The binder covered a patch of a FixH family protein from Cypionkella that consisted mostly of loops, rich in methionine, glycine and alanine.

Target sequence: MNIKHPARSFVLAQALTLAATFGALAAPEDYTFKIIGSELHQGAGAAITVSPTDLRTNAPASDAVIFTTRLDMAPEGMEGMTTPVEAVASGIPGQYQFKADLAMAGDWRFQIAAKVQGEAETVQGELILGVKP

Starting minibinder, 81 residues: DEERRRYRRRFRRKLEEMARLLLEDLGADPDDVYDLIQDLESDPILADAVMAYVDRIEDRSEFRKFMRKFFDFYLKVRRSQ

A model of the two together, with the target as the first chain:
């Protein structure tokens, strides 16, 4: 019973942790993307700013190259409703800005793939953007 | 130019197809269908987003499923505005 096992077998966990440490070197899962800035509204040229953040250090990745983006209305059941995403300069290290036309209010899914300096694998993330009228 | 005229013809044909499906197959309220068609004709951001997907749907079942989801969501958004 989960409530009654505070003794999670520390000895067993330590042995498994050592073995799992080798397999847990897949670095891309160590990042999250955070939304920076004010609320989003439907309309032309909405500005979307994200910060890829290293969860191990809580530091933004100022040397990332975002190479794939997708913005769609999958959260509203309309994955085929997409809009082009244009990268624009943010002027702030660790912040990456985009422009997109948001055709409807509602929840939009923003999928991001980035190459971060010093990471062997692609860093991927997914954000749900709440878009107001 | 000729590409823009071709797009407008496809757009109008698609609007007619959408309206017929909503009215005849899905039993939508004619006033609501009229409002959608007017919005698509007057809002190029919305029109482009819808056309970017529906213009490429070849399967009628997929088209019907999308149109039901889109129309239901459109009405929800319009009522909250």
């Amino acid at each position: 019973m989960n409530i009654k096992h505070p003794a999670r077998s520390f000895v067993l966990a330590q042995a498994l942790t050592l073995a799992a440490t080798f397999g847990a070197l897949a670095a891309p899962e160590d990042y999250t993307f955070k939304i920076i800035g004010s609320e989003l509204h439907q309309g032309a040229g909405a500005a979307i700013t994200v910060s890829p953040t290293d969860l191990r250090t809580n530091a933004p990745a100022s040397d990332a190259v975002i190479f794939t983006t997708r913005l769609d209305m999958a959260p509203e059941g309309m994955e085929g409703m997409t809009t082009p995403v244009e990268a624009v300069a943010s002027g702030i290290p660790g912040q990456y800005q985009f422009k997109a036309d948001l055709a409807m209010a509602g929840d939009w899914r923003f999928q991001i793939a980035a190459k971060v300096q010093g990471e062997a694998e692609t860093v991927q993330g997914e954000l749900i953007l709440g878009v107001k009228p | 130019d000729e590409e823009r005229r071709r797009y407008r013809r496809r757009f109008r044909r698609k609007l007619e197809e959408m309206a017929r499906l909503l009215l005849e197959d899905l039993g939508a309220d004619p006033d609501d269908v009229y409002d959608l068609i007017q919005d698509l004709e007057s809002d190029p951001i919305l029109a482009d987003a819808v056309m970017a997907y529906v213009d490429r749907i070849e399967d009628r079942s997929e088209f019907r499923k999308f149109m039901r989801k889109f129309f239901d969501f459109y009405l929800k958004v319009r009522r909250s505005q």

All structures and effects on binding were computed, not measured. Each candidate was made from the best design so far, called the template. The starting design, which served as the first template, met the target mainly through helices 3 and 4.

## Candidate 1: L46→A + V50→Y

In binder helix 3, L46 lay against target M104 and V50 against target M81. Upon L46→A + V50→Y, the complex was predicted to form far less readily. No reliable binding pose emerged. Alanine may have left a gap, or tyrosine may have crowded the methionine, but the effects could not be separated.

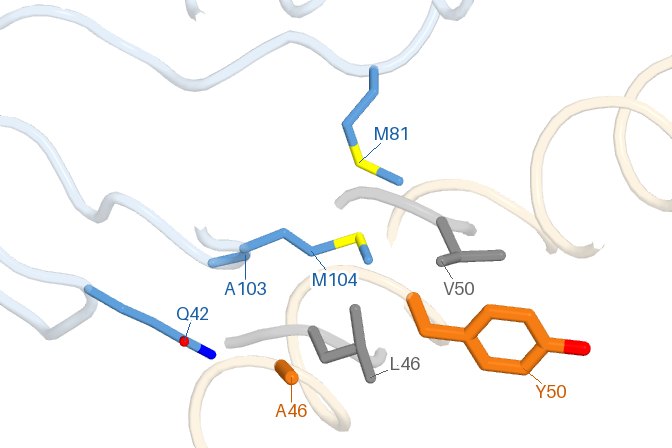
L46→A + V50→Y near target Q42, M81, A103 and M104, with old side chains gray, new ones orange and target residues blue. Dashes in these pictures mark polar contacts in a single prediction; the description keeps to bonds found in a majority of the models.

## Candidate 2: Y53→F

This edit removed the hydroxyl from Y53 in helix 3, which touched target G80. Judged against the template, the variant's predicted hold was looser. Phenylalanine still touched G80, so the contacts did not explain the loss.

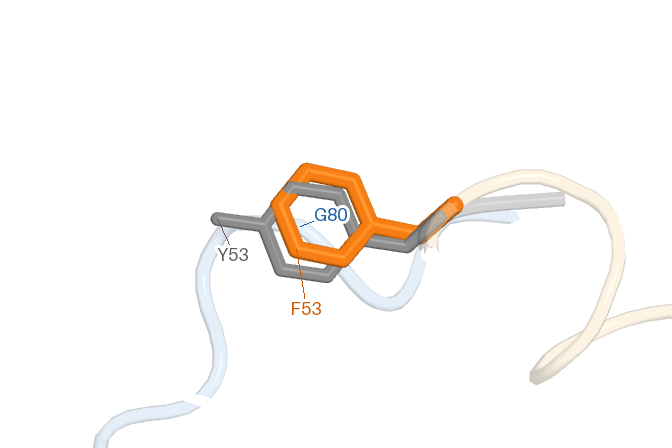
Y53→F beside target G80.

## Candidate 3: F70→L + F73→V

In helix 4, both phenylalanines contacted target M78 and M104, and F73 also reached target M73 and E76. The binder with F70→L + F73→V was expected to bind more avidly, and it became the template.

The smaller residues kept those contacts, except with target M73. Elsewhere, binder K69 now met target M78, binder V77 met target A105, and binder K76 formed a salt bridge with target E76. Less bulk may have let the helix settle against the target, although neither edit could be credited alone.

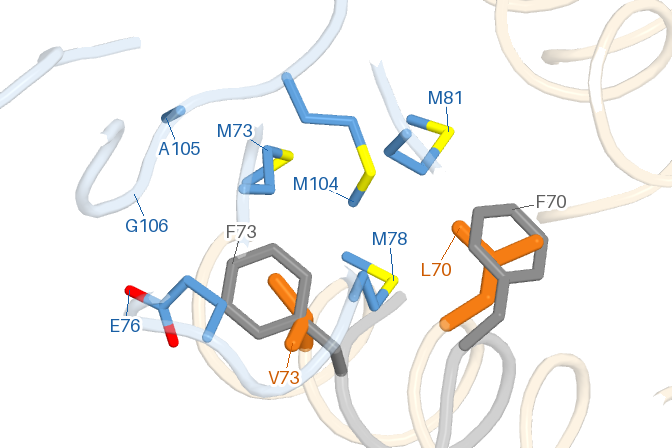
F70→L + F73→V among target M73, E76, M78, M104 and A105.

## Candidate 4: L70→Q

Binder L70 rested on target M78 and M104. With glutamine in its place, the modelled complex formed much less readily. The binder could not be placed with confidence, probably because a polar amide was costly to bury against methionines, which are poor hydrogen-bond partners.

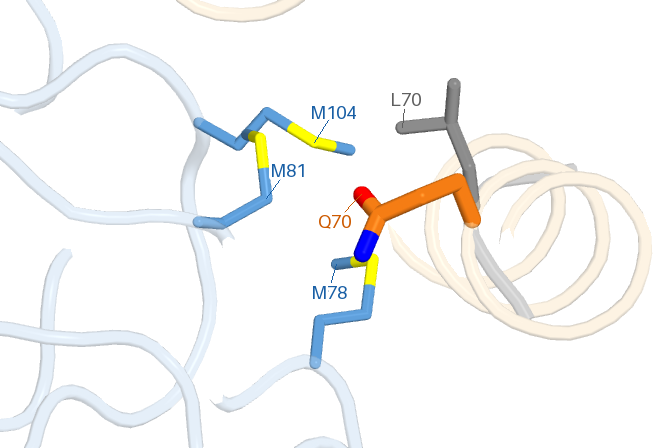
L70→Q laid onto the template's pose, with target M78, M81 and M104.

## Candidate 5: A49→I

This edit enlarged A49, a helix 3 residue touching target M81. The variant's computed hold was far looser than the template's. No convincing complex was found, suggesting that branched isoleucine did not fit where a methyl group had.

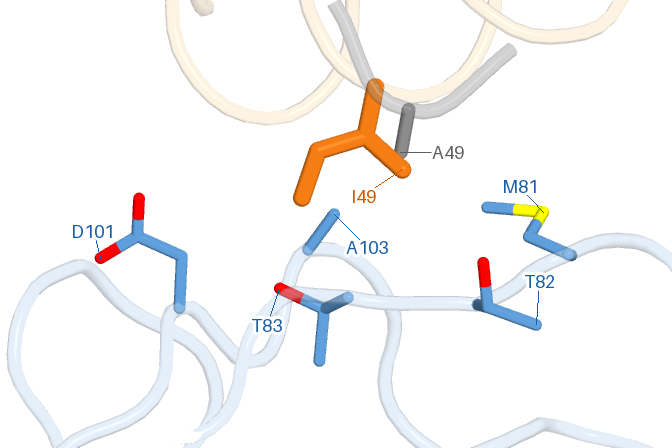
A49→I near target M81, T82, T83, D101 and A103.

## Candidate 6: I45→N + L70→N

I45 in helix 3 covered target G43, A44 and A103, while L70 met target M78 and M104. With asparagine at both positions, the binder was expected to bind far less avidly. Its position became uncertain. Polarity at 70 could have sufficed, as with glutamine, so the effect of I45→N was unclear.

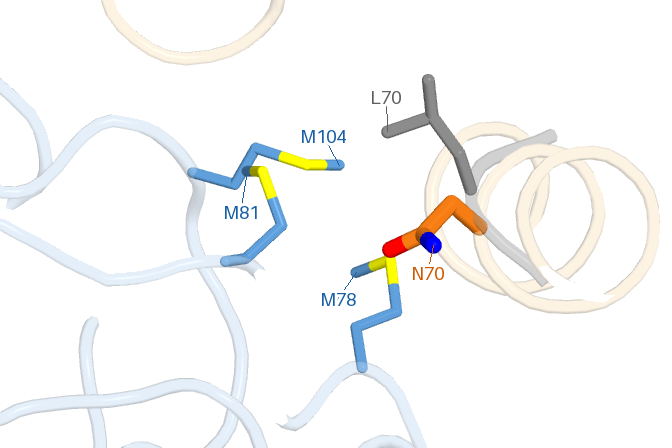
L70→N overlaid on the template's pose, with target M78, M81 and M104.

## Candidate 7: L46→I + L70→R

In the template, L46 touched target A103 and M104, and L70 touched target M78 and M104. Upon L46→I + L70→R, the complex was predicted to form far less readily. No dependable pose remained. A charge against the methionines was a likely cause, though altered branching at 46 may have contributed.

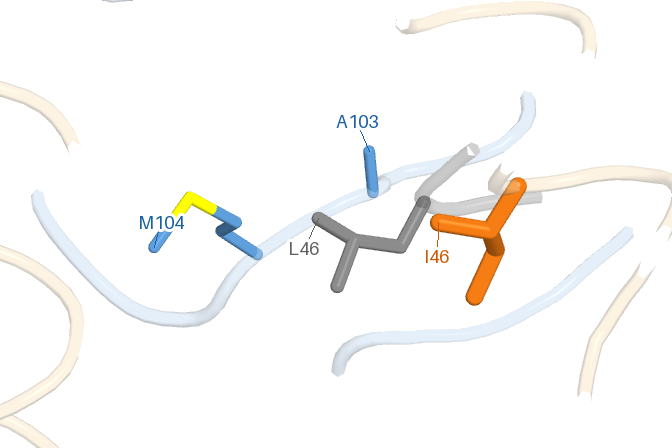
L46→I superimposed on the template's pose, beside target A103 and M104.

## Candidate 8: I45→L + L70→S

Leucine replaced I45, which lay over target G43, A44 and A103, and serine replaced L70 against target M78 and M104. Judged against the template, the predicted hold was much looser. The binding geometry was unresolved. Small, polar serine plausibly left the methionines uncovered, and the pairing obscured any effect of I45→L.

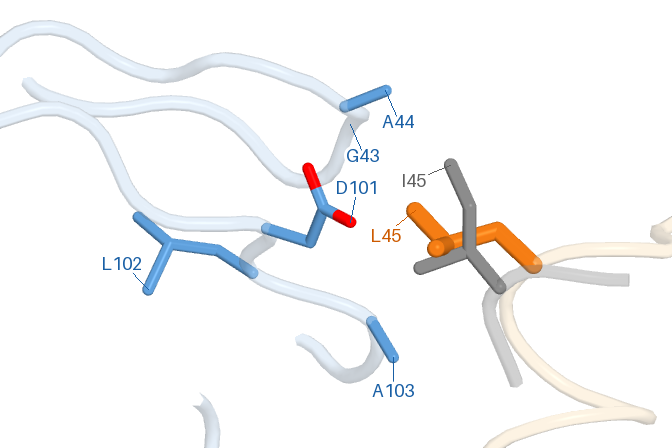
I45→L near target G43, A44, D101, L102 and A103.

## Candidate 9: Q81→T

The binder's last residue, Q81, sat in a loop touching target P133. The binder with Q81→T was expected to bind about as avidly as the template, which was retained. Threonine also touched P133, suggesting that this contact between chain ends depended little on side-chain length.

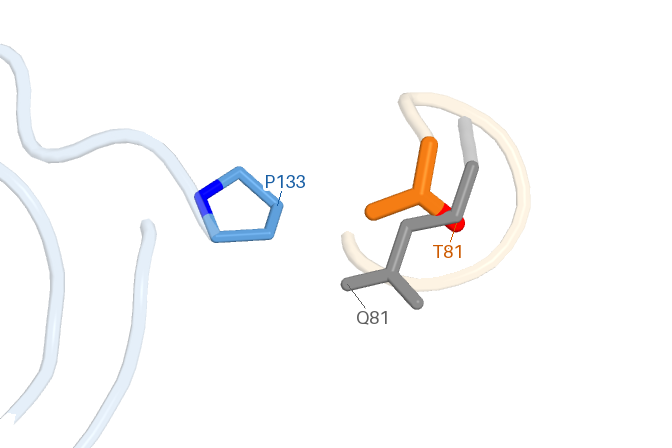
Q81→T beside target P133.

## Candidate 10: L70→E

Glutamate replaced binder L70 at its contact with target M78 and M104. Upon this edit, the modelled complex formed far less readily. No trustworthy arrangement appeared, probably because nonpolar neighbors could not repay the cost of stripping water from a carboxylate.

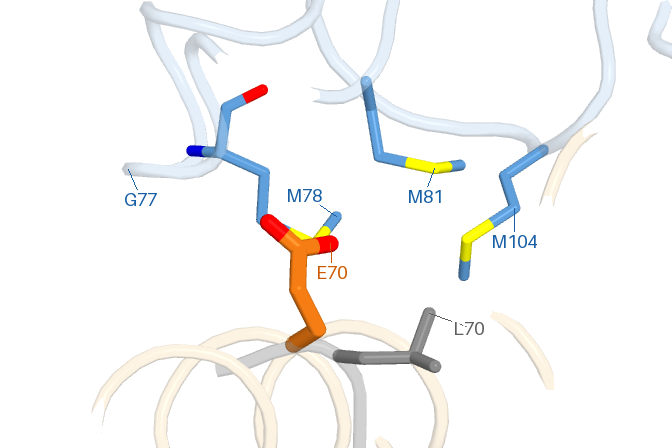
L70→E laid onto the template's pose, with target G77, M78, M81 and M104.

## Candidate 11: K76→R

Binder K76, in helix 4, formed a salt bridge with target E76. The K76→R variant's predicted hold was firmer, and it became the template. Arginine kept the same partner. Its broad guanidinium group may have offered the carboxylate better hydrogen-bond geometry, though no new contact accounted for the gain.

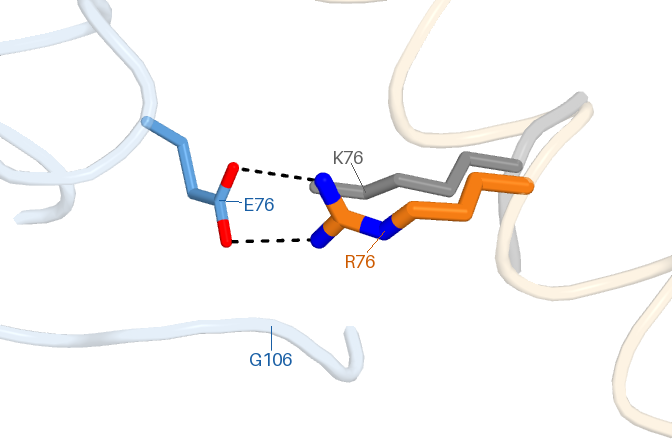
Binder K76→R near target E76 and G106.

## Candidate 12: K69→R

K69 in helix 4 leaned on target M78. With K69→R, the binder was expected to bind about as avidly as before, and the edit was not kept. Arginine preserved that contact and added a hydrogen bond to the backbone of target E76, which perhaps merely replaced one with water.

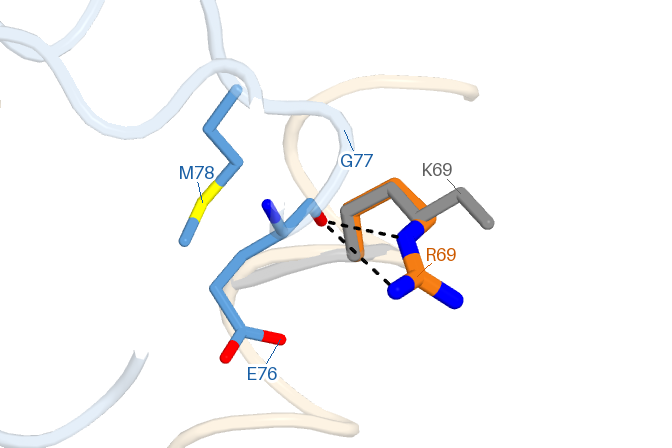
K69→R beside target E76, G77 and M78.

## Candidate 13: L70→M

Binder L70 still lay against target M78 and M104. Upon L70→M, the complex was predicted to form about as readily, and the template kept leucine. Methionine met the same partners, although binder L46 lost touch with target A103. A flexible hydrophobic side chain of similar size apparently served equally well.

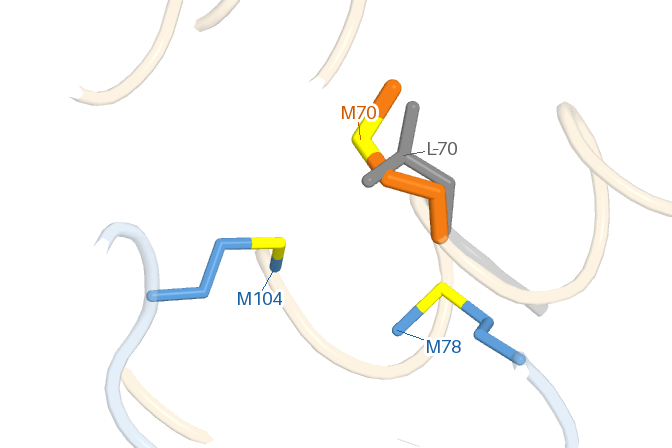
L70→M with target M78 and M104.

## Candidate 14: L70→A + V73→I

These edits shortened L70 and lengthened V73. Both had touched target M78 and M104, and V73 also target E76. Relative to the template, the computed hold was far looser. No pose was well supported. Alanine probably left a cavity that isoleucine could not fill, though crowding at binder position 73 was also possible.

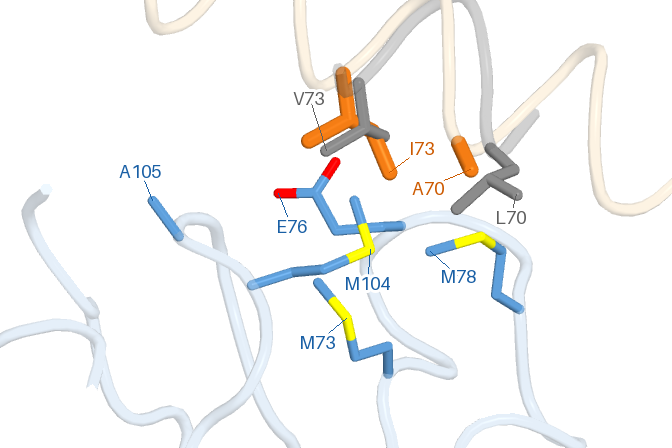
L70→A + V73→I among target M73, E76, M78, M104 and A105.

## Candidate 15: L46→I + K69→H

Binder L46 contacted target A103 and M104, and K69 contacted target M78. The binder with L46→I + K69→H was expected to bind much less avidly. It lacked a credible pose. Isoleucine's branching may have fitted poorly, or histidine may have been a poor substitute for lysine's long chain. Neither edit was tested alone.

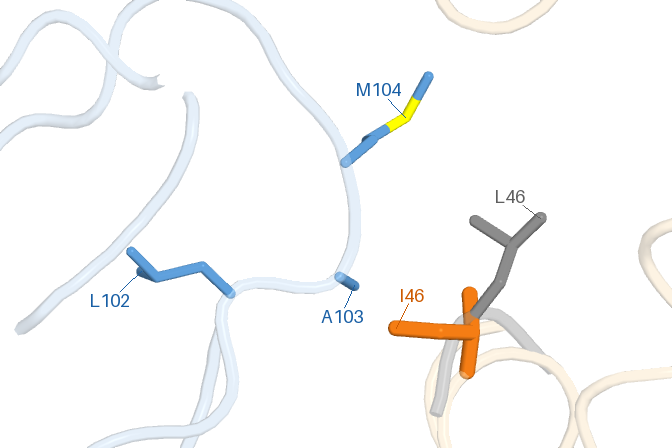
L46→I overlaid on the template's pose, with target L102, A103 and M104.

## Candidate 16: I45→L + Y53→A

In this template, I45 touched target A44, D101 and A103, and Y53 touched target G80. Upon I45→L + Y53→A, the complex was predicted to form more readily, and both edits entered the template.

L45 met target G43, D101 and A103, and A53 met target G80 and M81. Binder R56 gained a hydrogen bond to the backbone of target G80, and binder K69 reached target G77. Removing the ring, which Y53→F had preserved, may have let helix 3 approach the loop, but the gain belonged to the pair. Leucine's acceptance here also pointed to serine as the trouble in candidate 8.

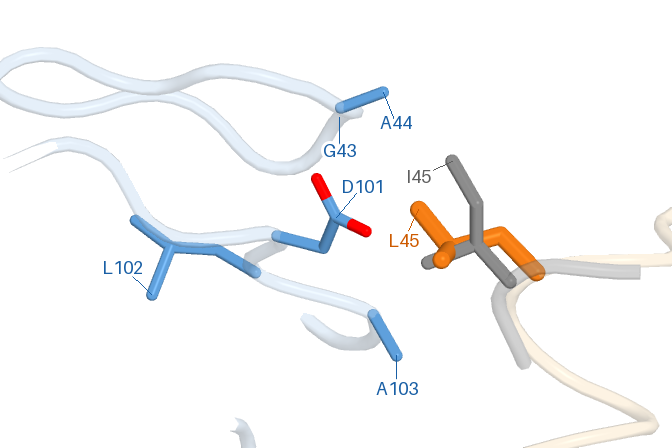
I45→L among target G43, A44, D101, L102 and A103.

## Candidate 17: Y74→M + R76→Y

In helix 4, Y74 only grazed target M104, while binder R76 was paired with target E76. Judged against the template, the Y74→M + R76→Y variant's predicted hold was far looser. M74 settled against target M104, but binder Y76 found no consistent partner and binder V77 lost target A105. Losing the salt bridge probably outweighed any added packing, although the edits were not separated.

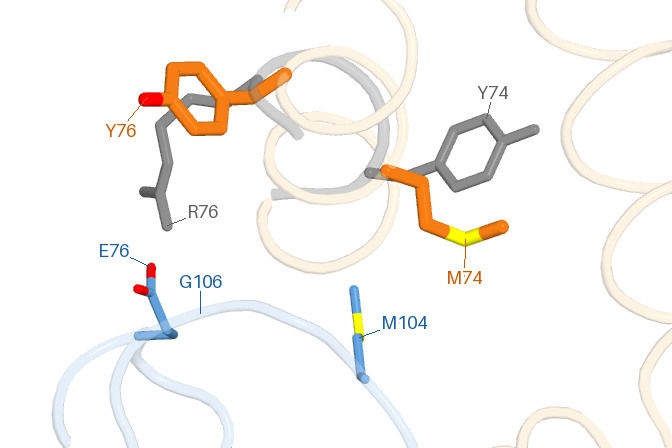
Y74→M + R76→Y near target E76, M104 and G106.

## The resulting design

Candidate 16 was the best overall and was predicted to bind far better than the starting design. It carried I45→L + Y53→A + F70→L + F73→V + K76→R.

Final sequence: DEERRRYRRRFRRKLEEMARLLLEDLGADPDDVYDLIQDLESDPLLADAVMAAVDRIEDRSEFRKFMRKLFDVYLRVRRSQ

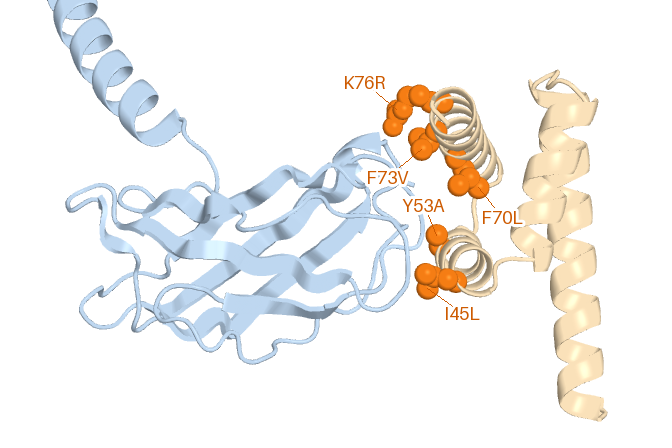
The final complex, with the target pale blue, the binder pale orange and side chains changed from the start as orange spheres.

The predictions favored closely fitted hydrophobic side chains over target M78, M81 and M104, supplied by binder L46, A49, V50, F66, L70 and V73. Position 70 was best served by leucine or methionine, with valine at 73. On helix 3, leucine at 45 together with alanine at 53 was preferred. Around this core, binder R76 was favored over lysine opposite target E76, and binder R56 bonded to the backbone of target G80. Binder position 69 accepted lysine or arginine, and 81 glutamine or threonine.

The predictions argued against polar or charged residues at binder position 70, isoleucine at 49 and phenylalanine at 53. Less directly, because the evidence came from paired edits, they also discouraged replacing L46, enlarging V50, shrinking L70 to alanine and giving up the salt bridge to target E76.